Side-chain replacements in a minibinder against Toxocara canis glutathione transferase

The binder covered a mostly helical surface of glutathione transferase from Toxocara canis, where aliphatic and aromatic side chains lay among charged ones.

Target sequence: MRQLCCAGNIAQVLVVARAANWTLPRWRGLAGKTPMEEAQVDSIYDDYKDFVTELRPYFLVAAGMEKGDKAKLEKEVVIPARDKHVPAIEKFLAKSGSGYLVGKSVTWADLVISDSLATWETFVPSFLDGHSEVKKFVERIRELPNIKKWISERPKTPF

Starting binder, with 90 residues and four helices: GLEEIEEEGEELVDRFTKKLGGRGARLLMKVVQFLPAIEEFKDDEPSDEELERRIKAFMRMIGIDPSKLSDEDIRDLIRFLRKLRDYERQ

Computed backbone of the complex, before any changes:
């Protein structure tokens, strides 16, 4: 049941599947319904990993791993990276028209990316300002029954 | 291979859930999500000691007490993350 699709993101998918309490057949449907959708899911997540990489200078200072000026890095690193990458997420949502990033149903990319965006909002409250469709996307995914249950059972932290 | 990675990931999820409750599953998800920000795998690849320090700092940032995991738990997580990276590079 807990076997994961090959996407290079095995731990994230495993954790989300366990939190969602989904069976293996339903879990395999999280990778996309067709080979084209599977490729889109992988591509979107690769783009998201590039986004996180670009945010690294801010992250290291905010996490206390390096000394630096968080406000300066927010302005010079976070905002430009957000402005580069979040519009692509908006385009995927608009193209699908379903409320999900790919196709007509939820995929693991929806689960992982929405959770990560919500976490970034706790680090930088203005992270999604001006991006109402992405904010709605994050809320939509968090309201899925199994995801909502998982969120309600975690410690009281912003993520 | 992928099956071995899946089995190891499942074991870590179960172990960390036993030690941290639901926060254990969240820890694994967050570390993998933020791995590109935590480490680089090129000429500046951090040592296991530095990666352990970064993971513990990240745990504190997201509200998880690092003392809830043994040093061995953290090293097992690092080993797993390196296997994931190696698989992705194929």
């Amino acid at each position: 049941m807990r076997q994961l699709c090959c996407a290079g993101n095995i731990a994230q998918v495993l954790v989300v599947a366990r939190a969602a309490n989904w069976t293996l057949p339903r879990w395999r449907g999280l990778a996309g319904k067709t080979p084209m959708e599977e490729a889109q899911v992988d591509s979107i997540y690769d783009d998201y990993k590039d986004f996180v990489t670009e945010l690294r200078p801010y992250f290291l200072v905010a996490a206390g791993m390096e000394k630096g000026d968080k406000a300066k890095l927010e302005k010079e690193v976070v905002i430009p990276a957000r402005d580069k990458h979040v519009p692509a997420i908006e385009k995927f949502l608009a193209k699908s028209g379903s409320g999900y990033l790919v196709g007509k149903s939820v995929t693991w990319a929806d689960l992982v990316i929405s959770d990560s965006l919500a976490t970034w909002e706790t680090f930088v409250p203005s992270f999604l300002d001006g991006h109402s469709e992405v904010k709605k996307f994050v809320e939509r995914i968090r309201e899925l029954p199994n995801i909502k249950k998982w969120i309600s059972e975690r410690p009281k932290t912003p993520f | 291979g992928l099956e071995e990675i899946e089995e190891e990931g499942e074991e870590l999820v179960d172990r960390f859930t036993k030690k941290l409750g639901g926060r254990g599953a969240r820890l694994l998800m967050k570390v993998v999500q933020f791995l590109p920000a935590i480490e680089e795998f090129k000429d500046d690849e951090p040592s296991d000691e530095e990666l352990e320090r970064r993971i513990k700092a990240f745990m504190r940032m997201i509200g998880i007490d690092p003392s809830k995991l043994s040093d061995e738990d953290i090293r097992d997580l690092i080993r797993f993350l390196r296997k994931l990276r190696d698989y992705e590079r194929q």

All structures and effects on binding described here came from computation, not from experiment. Each step made replacements in the baseline, the best binder up to that point.

1. With phenylalanine 34 to tyrosine, in helix 2, the modelled complex seemed more loosely bound. Phe34 had nestled against the target's Phe59, Thr119, Trp120 and Phe123, whereas tyrosine lay against Val52 and Phe59. The added hydroxyl probably suited this largely aromatic pocket poorly. The baseline stood.

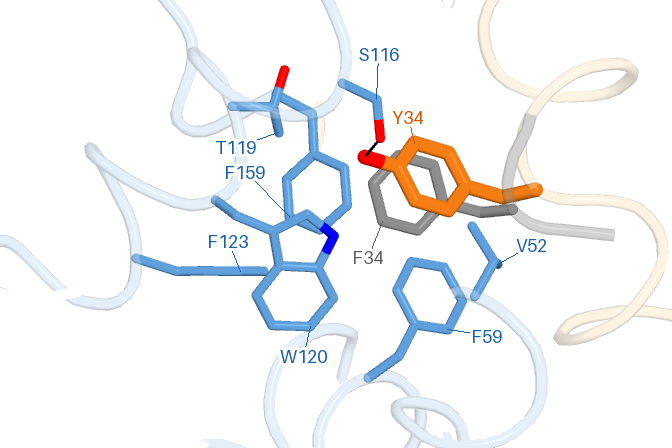
Phenylalanine 34 (gray) to tyrosine (orange), with target residues including Val52, Phe59 and Trp120 in blue. The close-ups each come from a single predicted structure, whose polar contacts are dashed; the discussion ignores those that don't recur across predictions.

2. The phenylalanine 34 to valine variant lost predicted affinity and was dropped. Of the target's pocket residues, valine reached only Phe59. Although hydrophobic, it was apparently too short to stand in for the ring.

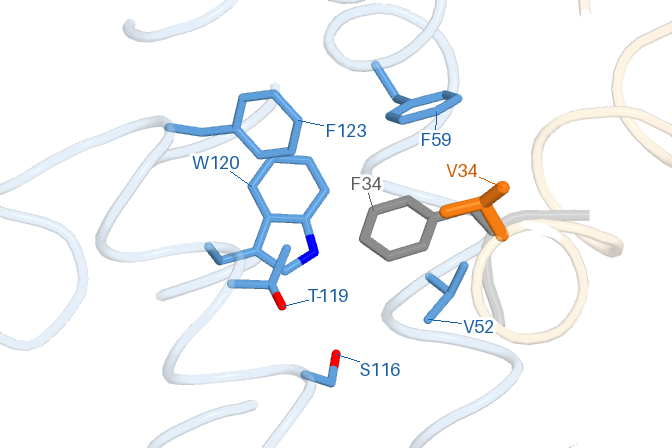
Phenylalanine 34 to valine, with target Phe59, Trp120 and Phe123.

3. Glutamate 3 to arginine, isoleucine 5 to alanine, aspartate 14 to histidine and phenylalanine 58 to lysine together led to a predicted affinity loss. The variant could not be placed reliably and was discarded. In helix 1, Glu3 and Ile5 had lacked steady contacts, but Asp14 had formed a salt bridge with target Arg18. In helix 3, Phe58 had touched target Phe59. Losing either interaction could have mattered.

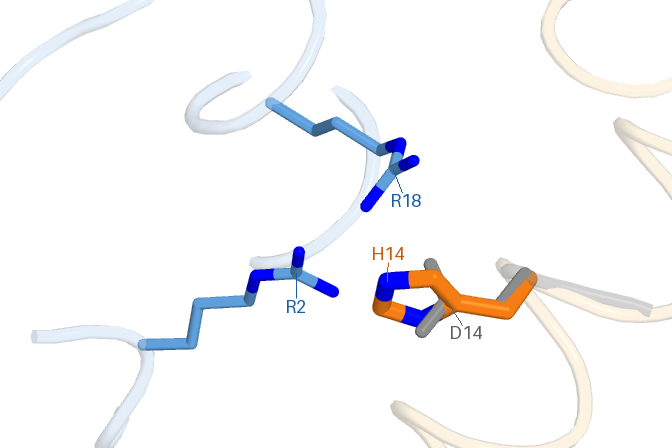
Aspartate 14 to histidine, overlaid on the baseline's pose, with target Arg2 and Arg18.

4. For leucine 28 to methionine with methionine 29 to lysine, both in helix 2, the affinity prediction was flat. Met28 rested on target Val15, which leucine had only grazed. Lys29 kept the contacts with target Val16, Asp115 and Trp150 and added a salt bridge to Asp115, but sat near the target's positive Arg154. Attraction and repulsion may have offset each other. Neither replacement was kept.

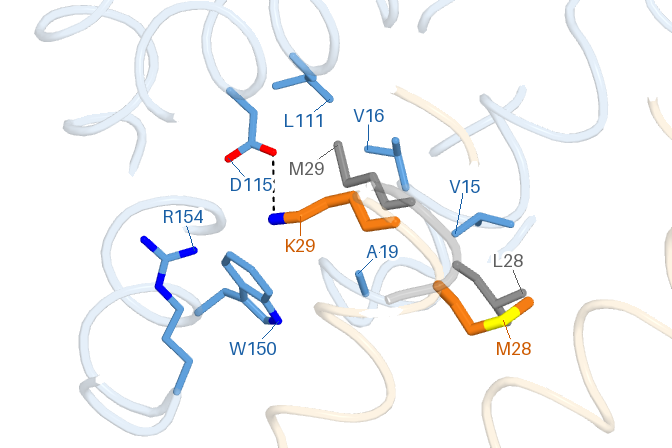
Leucine 28 to methionine and methionine 29 to lysine, with target Val15, Asp115 and Arg154.

5. With phenylalanine 34 to methionine and alanine 57 to arginine, the complex was predicted to be more loosely bound, so the baseline stayed. The pair removed the ring from the aromatic pocket and put a charge where Ala57, in helix 3, had touched target Met65. No dependable pose emerged to show which was responsible.

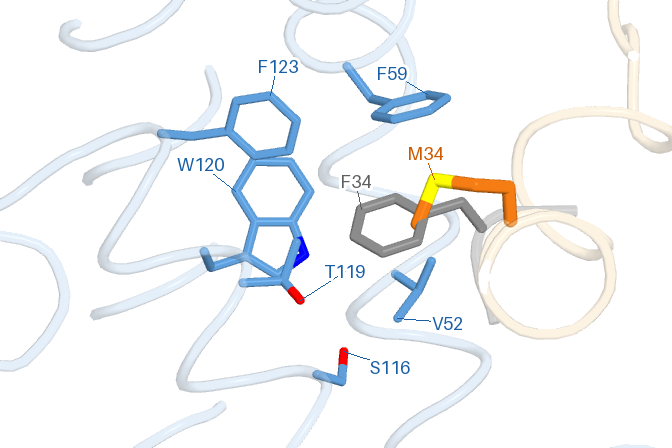
Phenylalanine 34 to methionine, with target Phe59, Thr119, Trp120 and Phe123.

6. The glutamine 33 to methionine variant gained a great deal of predicted affinity and became the baseline. In helix 2, Gln33 had touched target Val112 and hydrogen-bonded to Asp115. Methionine gave up that bond and settled against the target's Tyr45, Tyr48, Val112 and Ser116. A flexible nonpolar chain probably suited this spot better than an amide, which is costly to take out of water.

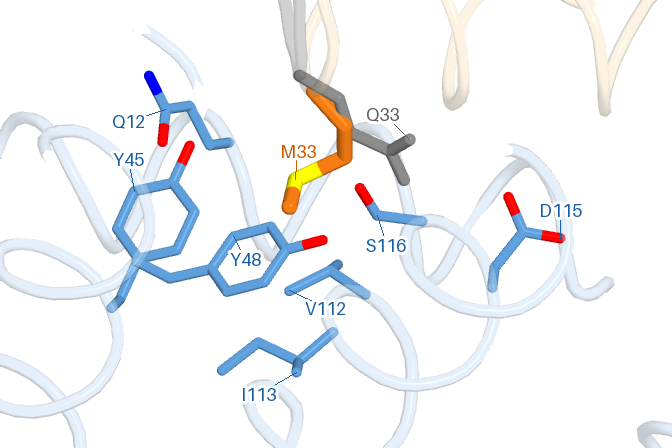
Glutamine 33 to methionine, with target Tyr45, Tyr48, Val112 and Ser116.

7. Arginine 54 to glutamine, in helix 3, brought a large predicted affinity loss and was rejected. Both side chains touched target Met65, so the local contacts did not explain the result. The binder shifted, however, and its Pro36 lost contact with target Val52 and Thr53, along with a backbone hydrogen bond to Arg56.

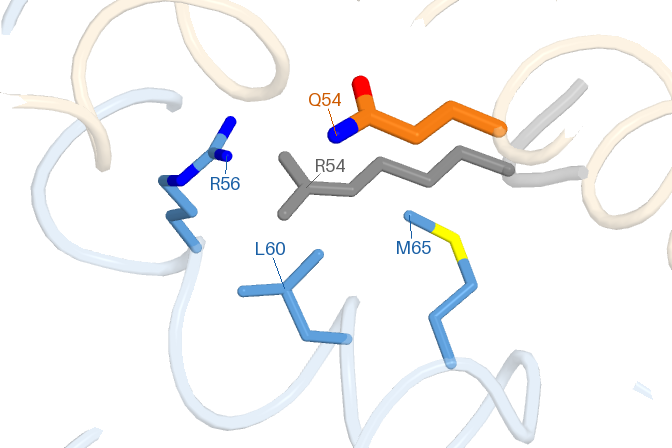
Arginine 54 to glutamine, with target Arg56, Leu60 and Met65.

8. For glutamate 6 to leucine, glutamate 10 to aspartate, alanine 37 to leucine and glutamate 40 to glycine, the affinity prediction went up. In helix 1, Leu6 kept target Leu14 and added packing and a backbone hydrogen bond with Arg18, while Asp10 formed a salt bridge to that arginine, which Glu10 had simply touched. In helix 2, Leu37 kept target Arg56 and Phe59 and added a backbone hydrogen bond to Arg56. Loop position 40 remained marginal. The pose shifted, bringing binder Phe34 back against target Phe59 and taking binder Met33 off the tyrosines. No single replacement could be credited, and all four entered the baseline.

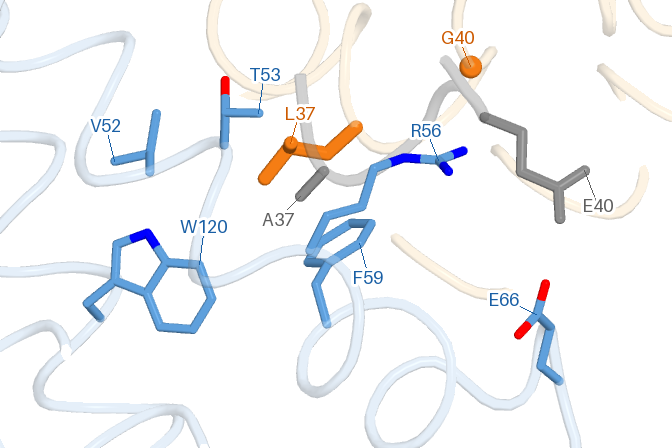
Alanine 37 to leucine and glutamate 40 to glycine, with target Thr53, Arg56 and Phe59.

9. With leucine 6 to threonine, the modelled complex seemed just as tightly bound. The binder moved, and threonine merely brushed target Val16, giving up leucine's contacts with Leu14 and Arg18. Why this cost nothing was unclear from the contacts. The baseline retained leucine.

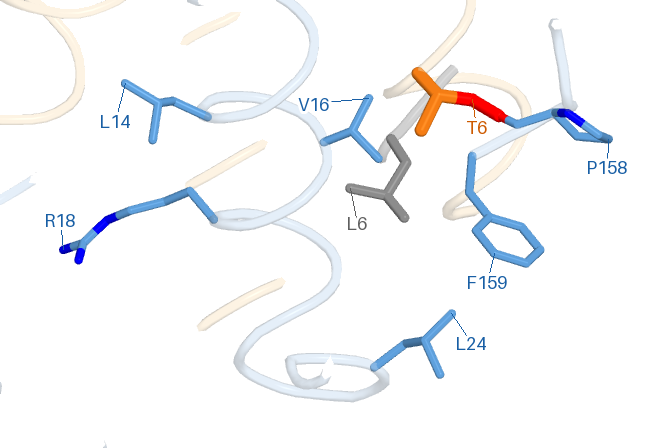
Leucine 6 to threonine, with target Leu14, Val16 and Arg18.

10. The variant combining phenylalanine 34 to tyrosine and leucine 37 to aspartate lost much predicted affinity and was set aside. Tyr34 left the aromatic contacts behind and only skimmed target Ser116 and Thr119. Asp37 stayed against target Arg56 and Phe59 and formed a salt bridge with the arginine, which apparently could not make up for the lost nonpolar packing.

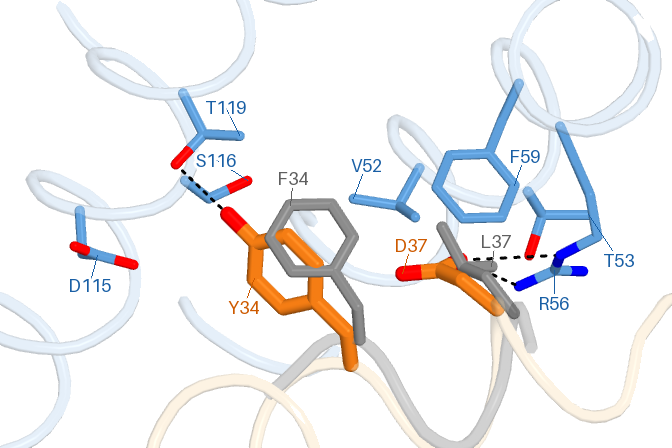
Phenylalanine 34 to tyrosine and leucine 37 to aspartate, with target Arg56, Phe59, Ser116 and Thr119.

11. Methionine 33 to isoleucine with alanine 57 to threonine produced a large predicted affinity loss, and neither was kept. Ile33 held target Val112 but traded Ser116 for Val16 and Asp115, while Thr57 touched target Met65 as alanine had. Binder Phe34 lost target Phe59. Isoleucine's branching near the backbone may have disturbed the neighbouring ring, although threonine could have contributed too.

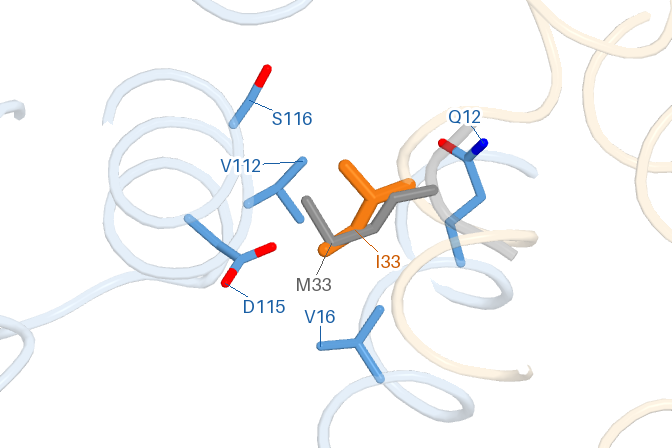
Methionine 33 to isoleucine, with target Val16, Val112, Asp115 and Ser116.

12. For glycine 9 to alanine with methionine 29 to lysine, the affinity prediction rose, and both joined the baseline. Ala9 met target Val15, where glycine had made no steady contact; alanine also generally stabilizes helices. Lys29 kept target Val16 and gained a salt bridge to Asp115, again near Arg154. Since the same lysine had brought no net gain in step 4, the benefit may have come from alanine or from the altered surroundings.

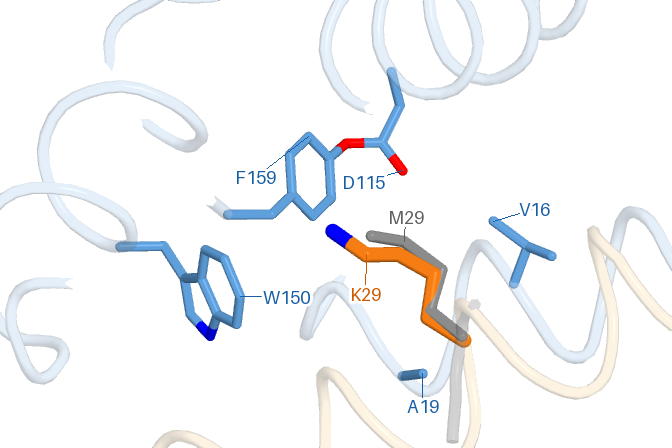
Methionine 29 to lysine, with target Val16, Asp115 and Trp150.

13. With phenylalanine 34 to serine, the modelled complex seemed far more loosely bound. The small polar serine made no lasting contact where the ring had engaged target Phe59, Thr119, Trp120 and Phe123. Binder Leu37 reached target Val52 and Trp120, but evidently could not compensate. Phenylalanine stayed.

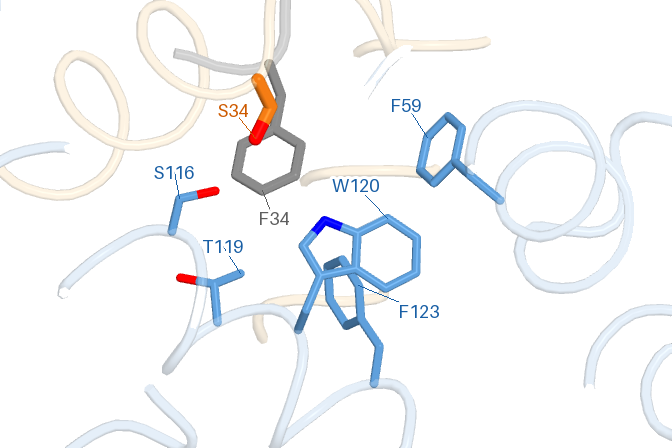
Phenylalanine 34 to serine, with target Phe59, Thr119, Trp120 and Phe123.

14. The variant carrying arginine 23 to glutamate and leucine 28 to methionine kept its predicted affinity and was not adopted. Arg23, in helix 2, had leaned on Pro155 in a target loop, whereas glutamate scarcely reached nearby Thr157. Position 28 exchanged target Val15 for Ala19, plausibly an even trade of small nonpolar partners.

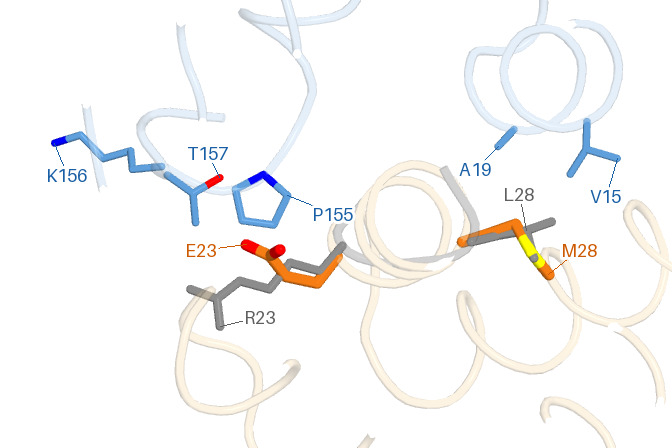
Arginine 23 to glutamate and leucine 28 to methionine, with target Val15, Ala19, Pro155 and Thr157.

15. Glutamate 88 to methionine, in helix 4, left predicted affinity about level. Glutamate had touched target Gly8 and Ala11 and hydrogen-bonded to the backbone of Gln12. Methionine lay against Gly8 and Gln12, perhaps replacing the bond with packing of similar worth. The baseline was unchanged.

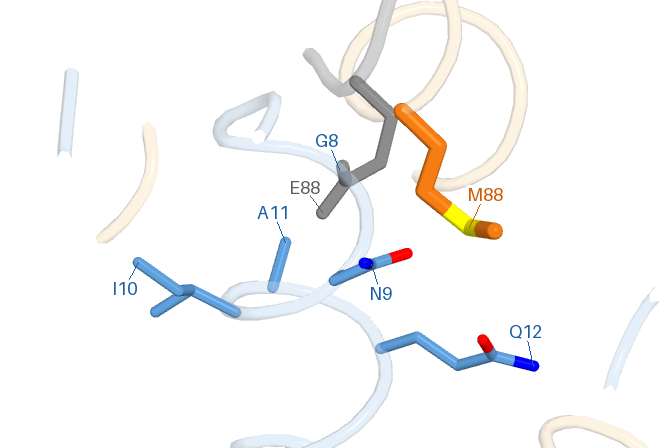
Glutamate 88 to methionine, with target Gly8, Ala11 and Gln12.

The best design overall was the baseline set in step 12: GLEEILEEADELVDRFTKKLGGRGARLLKKVVMFLPLIEGFKDDEPSDEELERRIKAFMRMIGIDPSKLSDEDIRDLIRFLRKLRDYERQ

It carried Leu6, Ala9, Asp10, Lys29, Met33, Leu37 and Gly40, had a confidently modelled interface, and was predicted to bind far better than the starting binder.

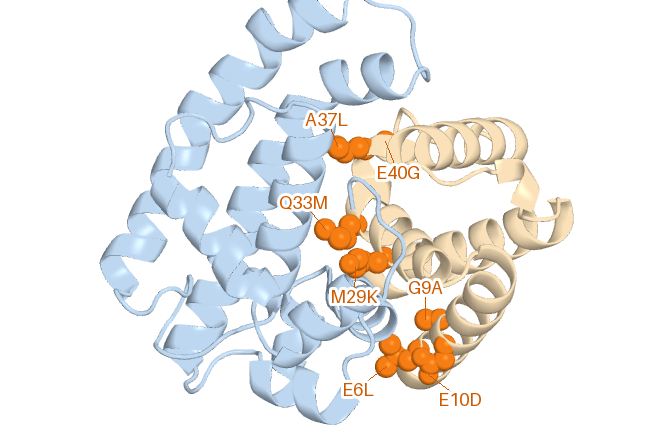
The whole final complex, with the target pale blue, the binder pale orange and the replaced side chains as orange spheres.

The predictions favored an interface centred on the binder's helix 2. Position 34 called for phenylalanine against the target's Phe59, Thr119, Trp120 and Phe123. Position 33 did best with methionine beside target Val112 and Ser116, the only gain traced to a single replacement. Arginine was strongly preferred to glutamine at position 54, possibly because it maintained the pose.

Other features were favored only in combination: nonpolar Leu6 and Ala9 against target Leu14 and Val15, Leu37 against target Arg56 and Phe59, acidic Asp10 facing target Arg18, and basic Lys29 facing target Asp115. Binder positions 6, 23, 28 and 88 appeared to allow some variation.

The predictions argued against smaller or more polar side chains at position 34, even with a new salt bridge nearby. Less certainly, because these came with other replacements, they argued against isoleucine at 33, aspartate at 37, and polar or charged side chains at 57 and 58, opposite the target's nonpolar Met65 and Phe59.